A phenylalanine on a loop, next to a tyrosine, marked the site studied on 5-formyltetrahydrofolate cyclo-ligase from Bacillaceae. Other aromatic residues and a helix rich in lysine and arginine lay nearby. Every structure and outcome here was computed, so changes in binding are predictions and not measurements.

Target sequence: MKRKKELRSLVKEKLNEMTEEEYMHNSKMIQEHLCSTVSWKNANTIAITISRGKEVDTYKIIKKAWQDGKNVVVPRTYPELSTMVFFKITDFNELENTYFQLKEPKENVCLPYECEKIDLIIVPGVAFDREGNRLGYGGGYYDRYLVNYLGQTCAIAFEKQLVTRVPVELFDIPVQMIITEDSVFKC

Starting design, a 94-residue minibinder: MSEEEKEEKFEYIKEKLEYYKRMIEEDEDVPIFNLLYILQQAFDLIKEGINKEDAKELFKLMFDINPEEKDEFGDFMEAFESALINLYRRKFGR

Computed backbone of the complex, before any changes:
């Protein structure tokens, strides 16, 4: 609890230190590293978030996935149920602002996508450790989703988001691989 | 939305905002997307139209939820705070 808040604040401070040039360069390197992995190359369907703020830029990754002929699915949250569903998108205009500028797929345009058909989930987080543990935004959305997911998981993150140890709770599910601007490593 | 539905929604939103306020005050790990969702519900209810006293109560709760360490909420709270101030001015600061 107190440890998680401290880690989130620390990482946010480090991310704010990046210049725009560093942000763009590091996001590009992460994209190149991700797209070179076997997990990416073999995936017909990837799940990924729409990036905000100083998160690794996902817009170009999504465009690359479409150019490669892949299906891209993005999450829509249902906070009253504390759950989320992935929906397939084919264009960014299929997104809407749901609350406070979160971009989520339009339910009346996009089709929900079956968990078992997703080949690679790129799992978001504020911070990660080298064992693949993740510090999220709270609420356990991905940990609940991943319970029944049998495919591949990875995270994309700046090196500044790597910490020595993320606090782990019962039922937390680590990612299998982490991609940074400097490296790709299995957890 | 009927007046009865607005009243029920107001009470639900108030309870949730008070819950998250207590979590923040007690240094608990707040589920940020759940918090943002209820903040948006409060915002939308005020825009749809509720009585002045209820609107002021929701504004107070929403402003109180913006703690000193804004880093914890990052870009979400920056956008929320700006939108909230603008809505308050439209309702009370003409």
């Amino acid at each position: 609890m107190k440890r998680k808040k401290e880690l989130r604040s620390l990482v946010k401070e480090k991310l704010n230190e990046m210049t725009e040039e560093e942000y763009m360069h590091n996001s590009k390197m992460i994209q190149e590293h991700l797209c070179s992995t076997v997990s990416w190359k073999n995936a017909n369907t990837i799940a990924i978030t729409i990036s905000r703020g100083k998160e690794v830029d996902t817009y170009k990754i999504i465009k690359k996935a479409w150019q490669d002929g892949k299906n891209v699915v993005v999450p829509r949250t249902y906070p009253e149920l504390s759950t989320m569903v992935f929906f397939k998108i084919t264009d960014f205009n299929e997104l809407e602002n749901t609350y406070f500028q979160l971009k989520e797929p339009k339910e009346n345009v996009c089709l929900p996508y079956e968990c078992e058909k997703i080949d690679l989930i790129i799992v978001p987080g504020v911070a990660f450790d080298r064992e693949g543990n993740r510090l999220g935004y709270g609420g356990g959305y991905y940990d609940r989703y991943l319970v029944n997911y049998l495919g591949q998981t990875c995270a994309i993150a700046f090196e500044k988001q790597l910490v020595t140890r993320v606090p782990v709770e019962l039922f937390d599910i680590p990612v299998q691989m982490i991609i940074t601007e400097d490296s790709v490593f299995k957890c | 939305m009927s007046e009865e539905e607005k009243e029920e929604k107001f009470e639900y939103i108030k309870e949730k905002l008070e819950y998250y306020k207590r979590m923040i005050e007690e240094d608990e790990d707040v589920p940020i997307f759940n918090l943002l969702y209820i903040l948006q519900q409060a915002f939308d209810l005020i825009k749809e139209g509720i009585n002045k006293e209820d609107a002021k109560e929701l504004f107070k709760l929403m402003f109180d939820i913006n703690p000193e360490e804004k880093d914890e909420f990052g870009d979400f709270m920056e956008a929320f705070e700006s939108a909230l101030i603008n809505l308050y001015r439209r309702k009370f600061g003409r």

All edits were made to the binder, and each variant was built on and compared with the working design, the best so far.

## Variant 1: positions 37 and 75

Y37S with D75Y was predicted to be deleterious. Binder Y37 had lain against target P79, E80 and Y99 and hydrogen-bonded to E80, while binder D75 formed a salt bridge with target K12. The variant could not be placed reliably. Losing either the ring or the charge could have been responsible.

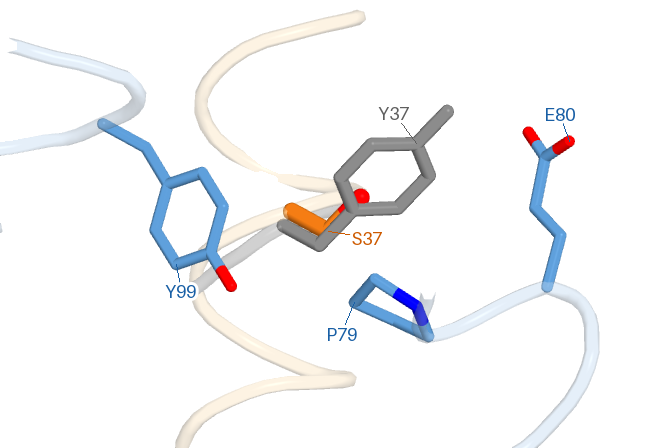
Y37S near target P79, E80 and Y99, with the old side chain gray, the new one orange and target residues blue. In every panel, a dashed line is a polar contact in that particular model; the text counts only contacts that most of the models share.

## Variant 2: positions 28 and 29

The pair E28Q and D29N underperformed in silico, leaving the binding mode uncertain. Binder E28 had no stable partner, but D29 had formed salt bridges with target K4 and R8. Amides lack the charge that probably suited this basic helix.

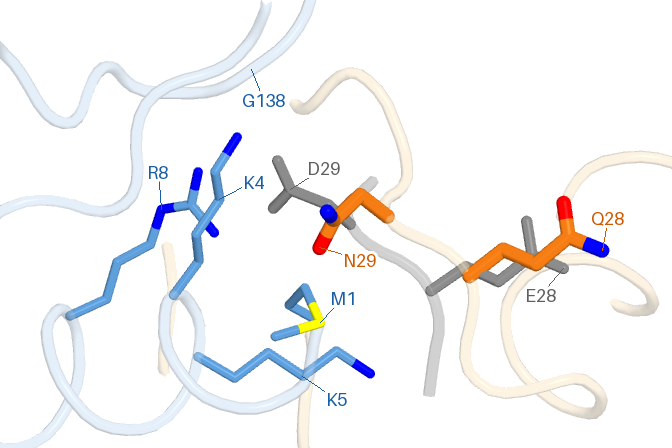
D29N and E28Q near target K4, K5 and R8.

## Variant 3: position 32

I32V was predicted to be neutral, and the working design stayed. Like isoleucine, valine touched target Y137 and made a backbone-to-backbone hydrogen bond with it, so the missing carbon apparently mattered little.

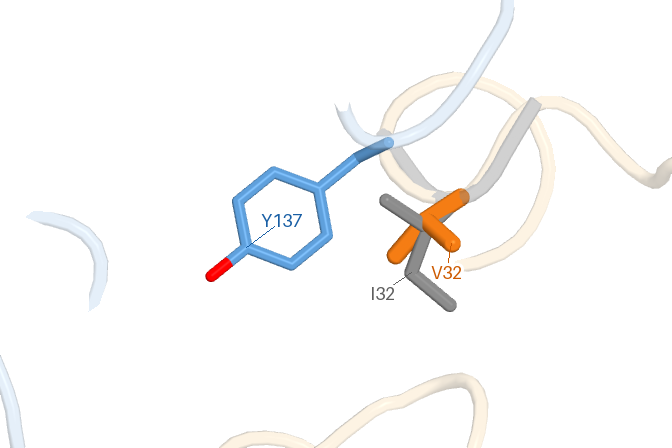
I32V beside target Y137.

## Variant 4: position 31

P31M was predicted to be strongly deleterious. Binder P31 had only grazed target Y137, G138 and G139, yet with methionine no dependable complex emerged. Proline's rigidity may have shaped the loop leading into helix 2, or the longer chain may have lacked room.

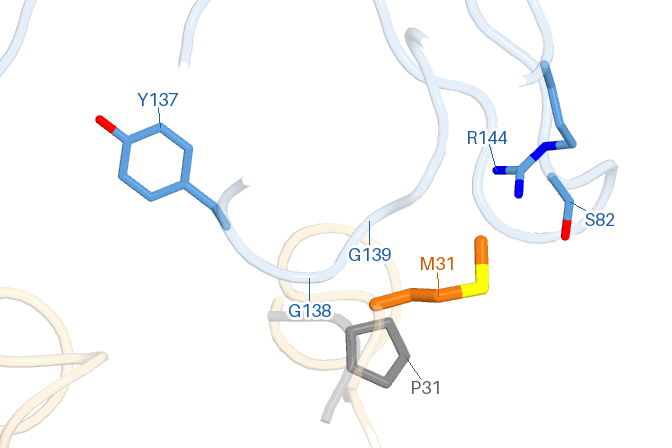
P31M near target Y137, G138 and G139.

## Variant 5: positions 72 and 76

Together, E72Q and F76Y outperformed the working design in silico and were carried forward. Binder Q72 kept the contact with target K5 and also reached R8, hydrogen-bonding to it. Binder Y76 stayed against target R52, traded L102 for Y137 and gained a hydrogen bond to E55, plausibly through its new hydroxyl. Binder F73 also settled against target R8 and Y137. The new polar contacts may explain the gain, though neither edit was tested alone.

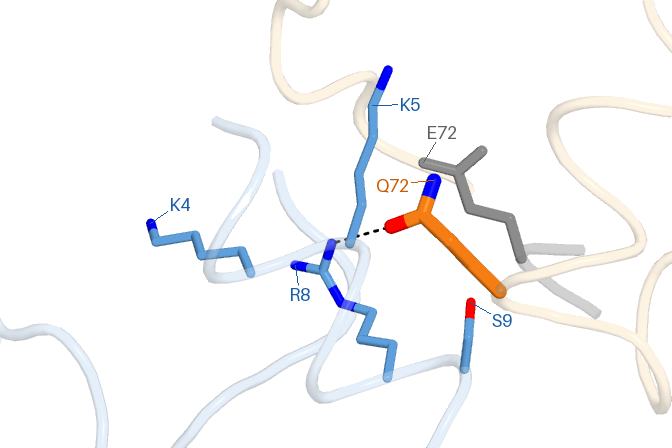
E72Q near target K5, R8 and S9.

## Variant 6: positions 24, 75 and 80

Combining I24F, D75E and F80M underperformed badly in silico. In the working design, binder D75 now sat against target G53 and hydrogen-bonded with R52 and the K54 backbone. The longer glutamate only brushed this loop, and binder Y76 lost its bond to target E55. Binder M80 still touched target F100, while position 24 lost a faint contact with target K5. A poorer fit at the loop was one likely cause.

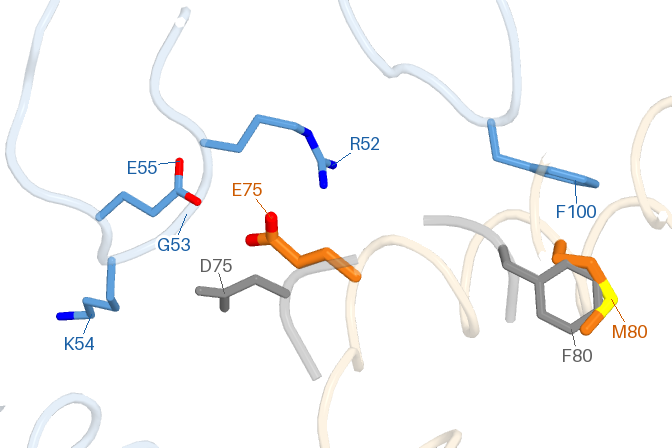
D75E and F80M with target R52, G53, K54, E55 and F100.

## Variant 7: position 36

L36R was predicted to be highly deleterious. Binder L36 had rested on target Y99, and with arginine the complex was no longer modelled convincingly. A long, charged chain probably suited this hydrophobic patch poorly.

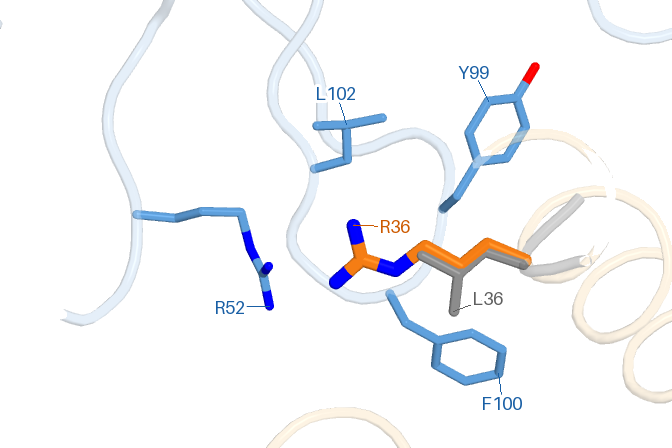
L36R near target R52, Y99, F100 and L102.

## Variant 8: position 32

I32L was predicted to be beneficial and joined the working design. Leucine kept both the packing and the backbone hydrogen bond with target Y137. Binder Y76 gained packing against target E55, while binder P31 and F33 lost touch with target G138 and Y99, respectively. These shifts did not clearly explain the gain. Leucine branches farther from the backbone than isoleucine or valine, which may have suited the helix better.

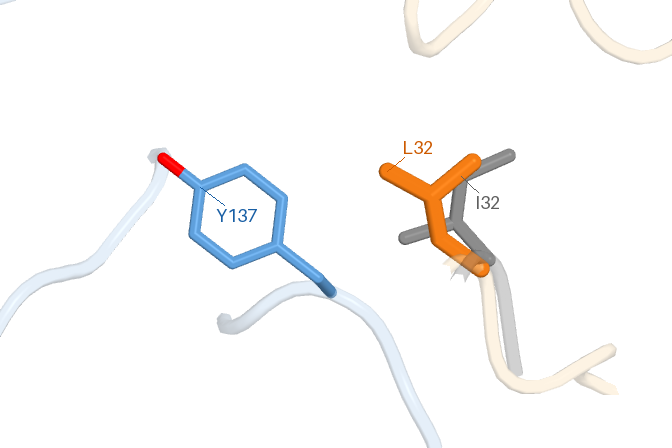
I32L beside target Y137.

## Variant 9: positions 27, 34 and 37

D27L, N34T and Y37L together underperformed by a wide margin in silico, with no trustworthy placement. Binder D27 had been peripheral, but N34 had hydrogen-bonded to target S82, Y141 and the P79 backbone. Threonine may have been unable to rebuild that network, and leucine could not replace the bond from binder Y37 to target E80.

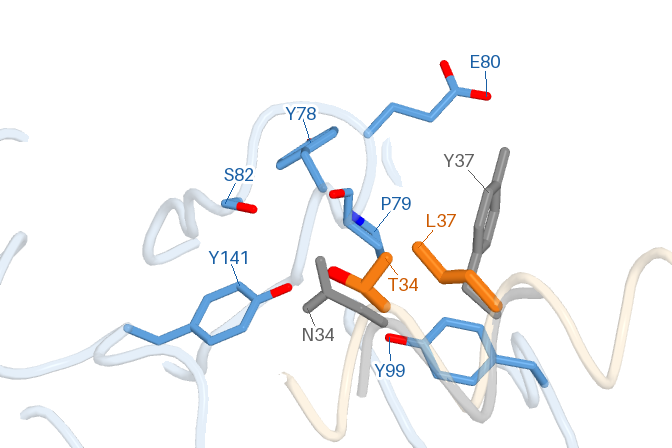
Y37L and N34T, overlaid on the earlier design's pose, near target P79, E80, S82, Y99 and Y141.

## Variant 10: positions 34 and 73

N34D with F73Y was predicted to be strongly deleterious. Binder Y73 touched target R8 and Y137 as phenylalanine had. Binder D34, however, kept only the bond to target Y141, losing S82 and P79. Aspartate resembles asparagine in shape but cannot donate a hydrogen bond to a backbone carbonyl, making it the likelier culprit.

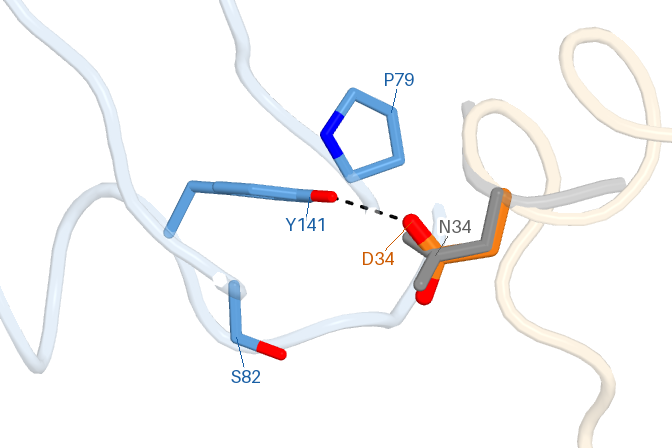
N34D with target P79, S82 and Y141.

## Variant 11: positions 34 and 71

The variant carrying N34Y and D71E underperformed severely in silico and found no clear binding mode. Tyrosine was probably too bulky for the niche of binder N34 among target P79, S82 and Y141. Binder D71 had made a backbone hydrogen bond with target S9, and the effect of lengthening it could not be separated.

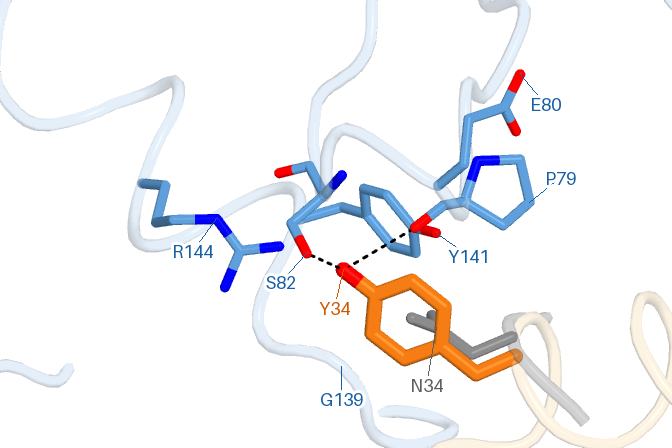
N34Y near target P79, S82 and Y141.

## Variant 12: positions 34 and 76

Pairing N34F with Y76W was predicted to be very deleterious, and the pose was again uncertain. Phenylalanine offered none of the side-chain hydrogen bonds of binder N34. Tryptophan put a larger ring among target R52, E55 and Y137, without the hydroxyl of binder Y76. Either could have upset the fit.

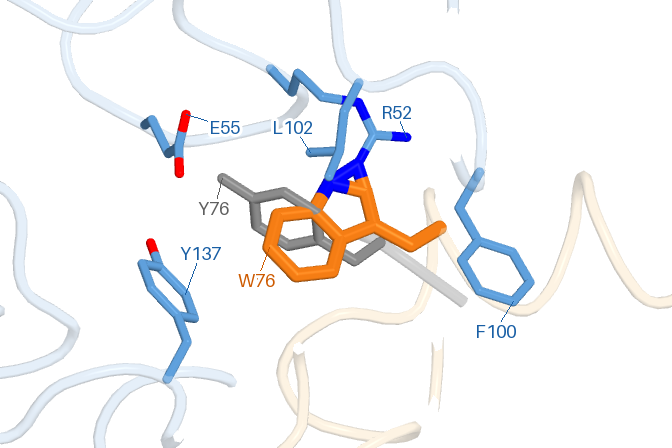
Y76W near target R52, E55 and Y137.

## Variant 13: positions 37 and 80

Y37G plus F80L underperformed heavily in silico. Binder G37 scarcely reached target P79 and Y99 and made no bond to E80. Binder L80 lost steady contact with target F100, as did binder L39. Removing both rings apparently stripped away useful packing, and glycine may also have loosened helix 2.

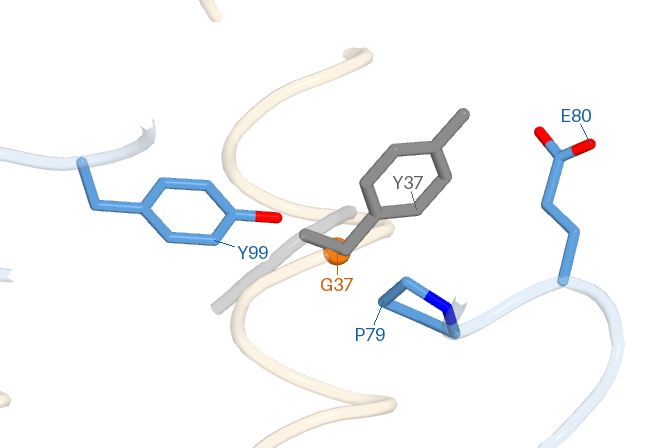
Y37G with target P79, E80 and Y99.

## Variant 14: positions 51, 69 and 94

N51S, E69M and R94Q were jointly predicted to be beneficial, and all entered the working design. None of these positions held a steady target contact before or after. Elsewhere, binder D27 and D29 gained packing against target K5 and K4, respectively, and binder Q40 lost its bond to the target F100 backbone. The contacts left the improvement unexplained.

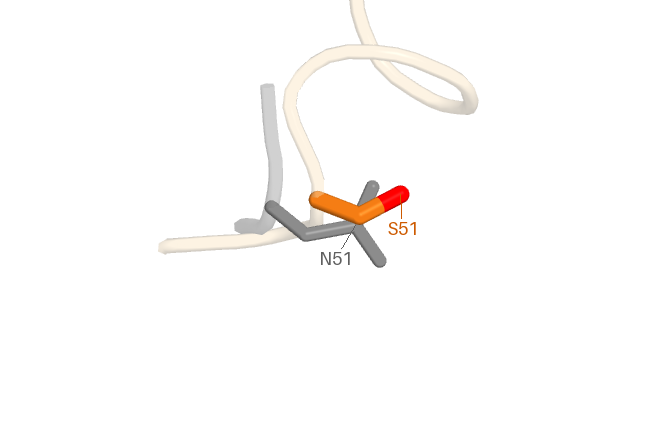
N51S, with no target residue close enough to be drawn.

## Variant 15: positions 32, 40 and 71

With L32R, Q40W and D71Q, the binder underperformed drastically in silico and had no credible pose. Binder L32 had packed against target Y137, Q40 against target Y99 and F100, and D71 had hydrogen-bonded to target S9. New charge or bulk against the aromatic residues may have been to blame.

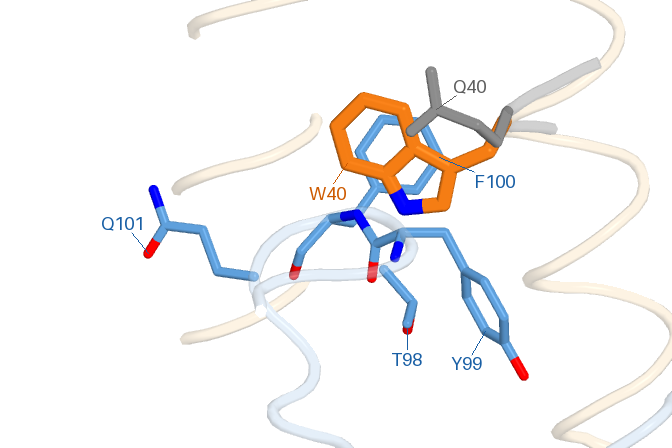
Q40W, overlaid on the earlier design's pose, near target Y99, F100 and Q101.

## Variant 16: positions 36 and 83

L36F with A83I was predicted to be strongly deleterious. Binder F36 touched target Y99 and F100, as leucine did in the working design, and I83 pressed on F100 where alanine had only grazed it. No lost contact accounted for the result, though the larger side chains may have crowded the patch.

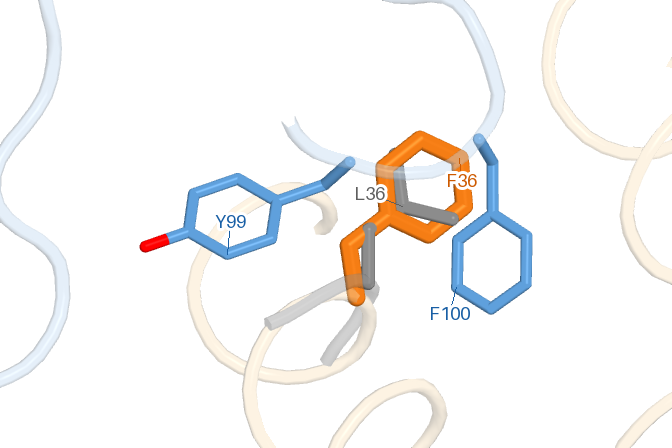
L36F beside target Y99 and F100.

## Variant 17: positions 39 and 76

L39R and Y76K together underperformed sharply in silico, giving no reliable complex. Arginine replaced a hydrophobic contact with target F100. Lysine might have paired with target E55, but it gave up the ring that lay against R52 and Y137 and brought positive charge near R52.

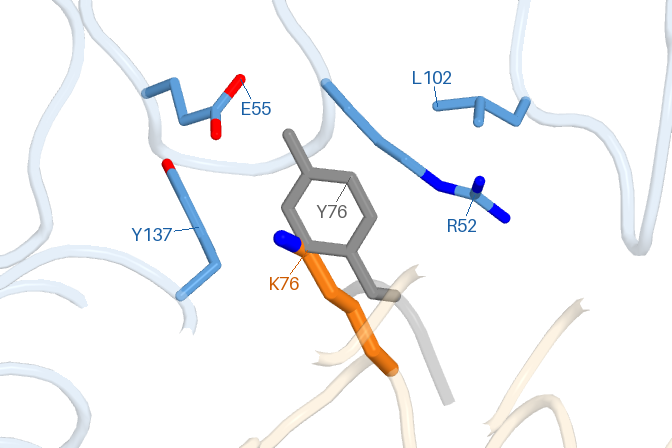
Y76K, overlaid on the earlier design's pose, near target R52, E55 and Y137.

## Variant 18: position 80

F80Q was predicted to be deleterious. Glutamine still touched target F100, but binder A79 no longer did, and new hydrogen bonds elsewhere did not compensate. Since variants with methionine or leucine here also fared worse, albeit with other edits, an aromatic ring seemed the better partner for target F100.

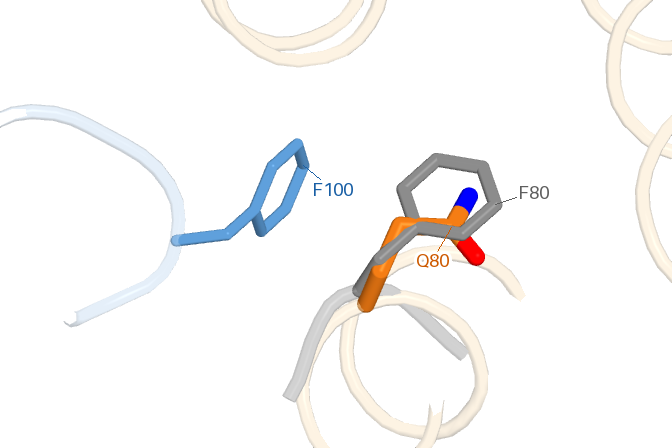
F80Q beside target F100.

## The final design

The best design was variant 14, carrying I32L, N51S, E69M, E72Q, F76Y and R94Q. It far outperformed the start in silico, and its interface was modelled with confidence.

Final sequence: MSEEEKEEKFEYIKEKLEYYKRMIEEDEDVPLFNLLYILQQAFDLIKEGISKEDAKELFKLMFDINPEMKDQFGDYMEAFESALINLYRRKFGQ

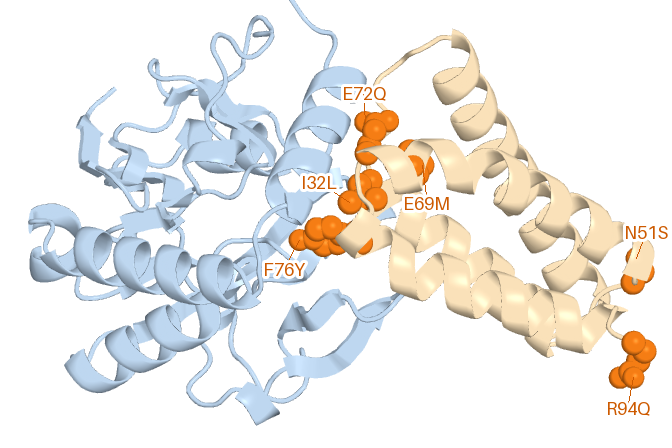
The final complex, with the target pale blue, the binder pale orange and side chains that differ from the start as orange spheres.

The predictions favored a largely nonpolar surface around target Y99 and F100, built from binder L36, L39, Q40, F43, A79 and F80. Against target Y137 they favored leucine at binder position 32, preceded by proline and supported by F33 and F73.

They also favored precisely matched polar groups: binder N34 for target P79, S82 and Y141, tyrosines at binder positions 37 and 76 for target E80 and E55, and the short binder D75 for the loop at target R52. Binder D27, D29 and Q72 complemented the target's basic N-terminal region.

Although many edits were tested only in combination, the predictions argued against replacing binder P31 or N34, neutralizing the acidic loop around D29, removing the rings at 37, 76 or 80, or adding positive charge or bulk against the target's aromatic patch.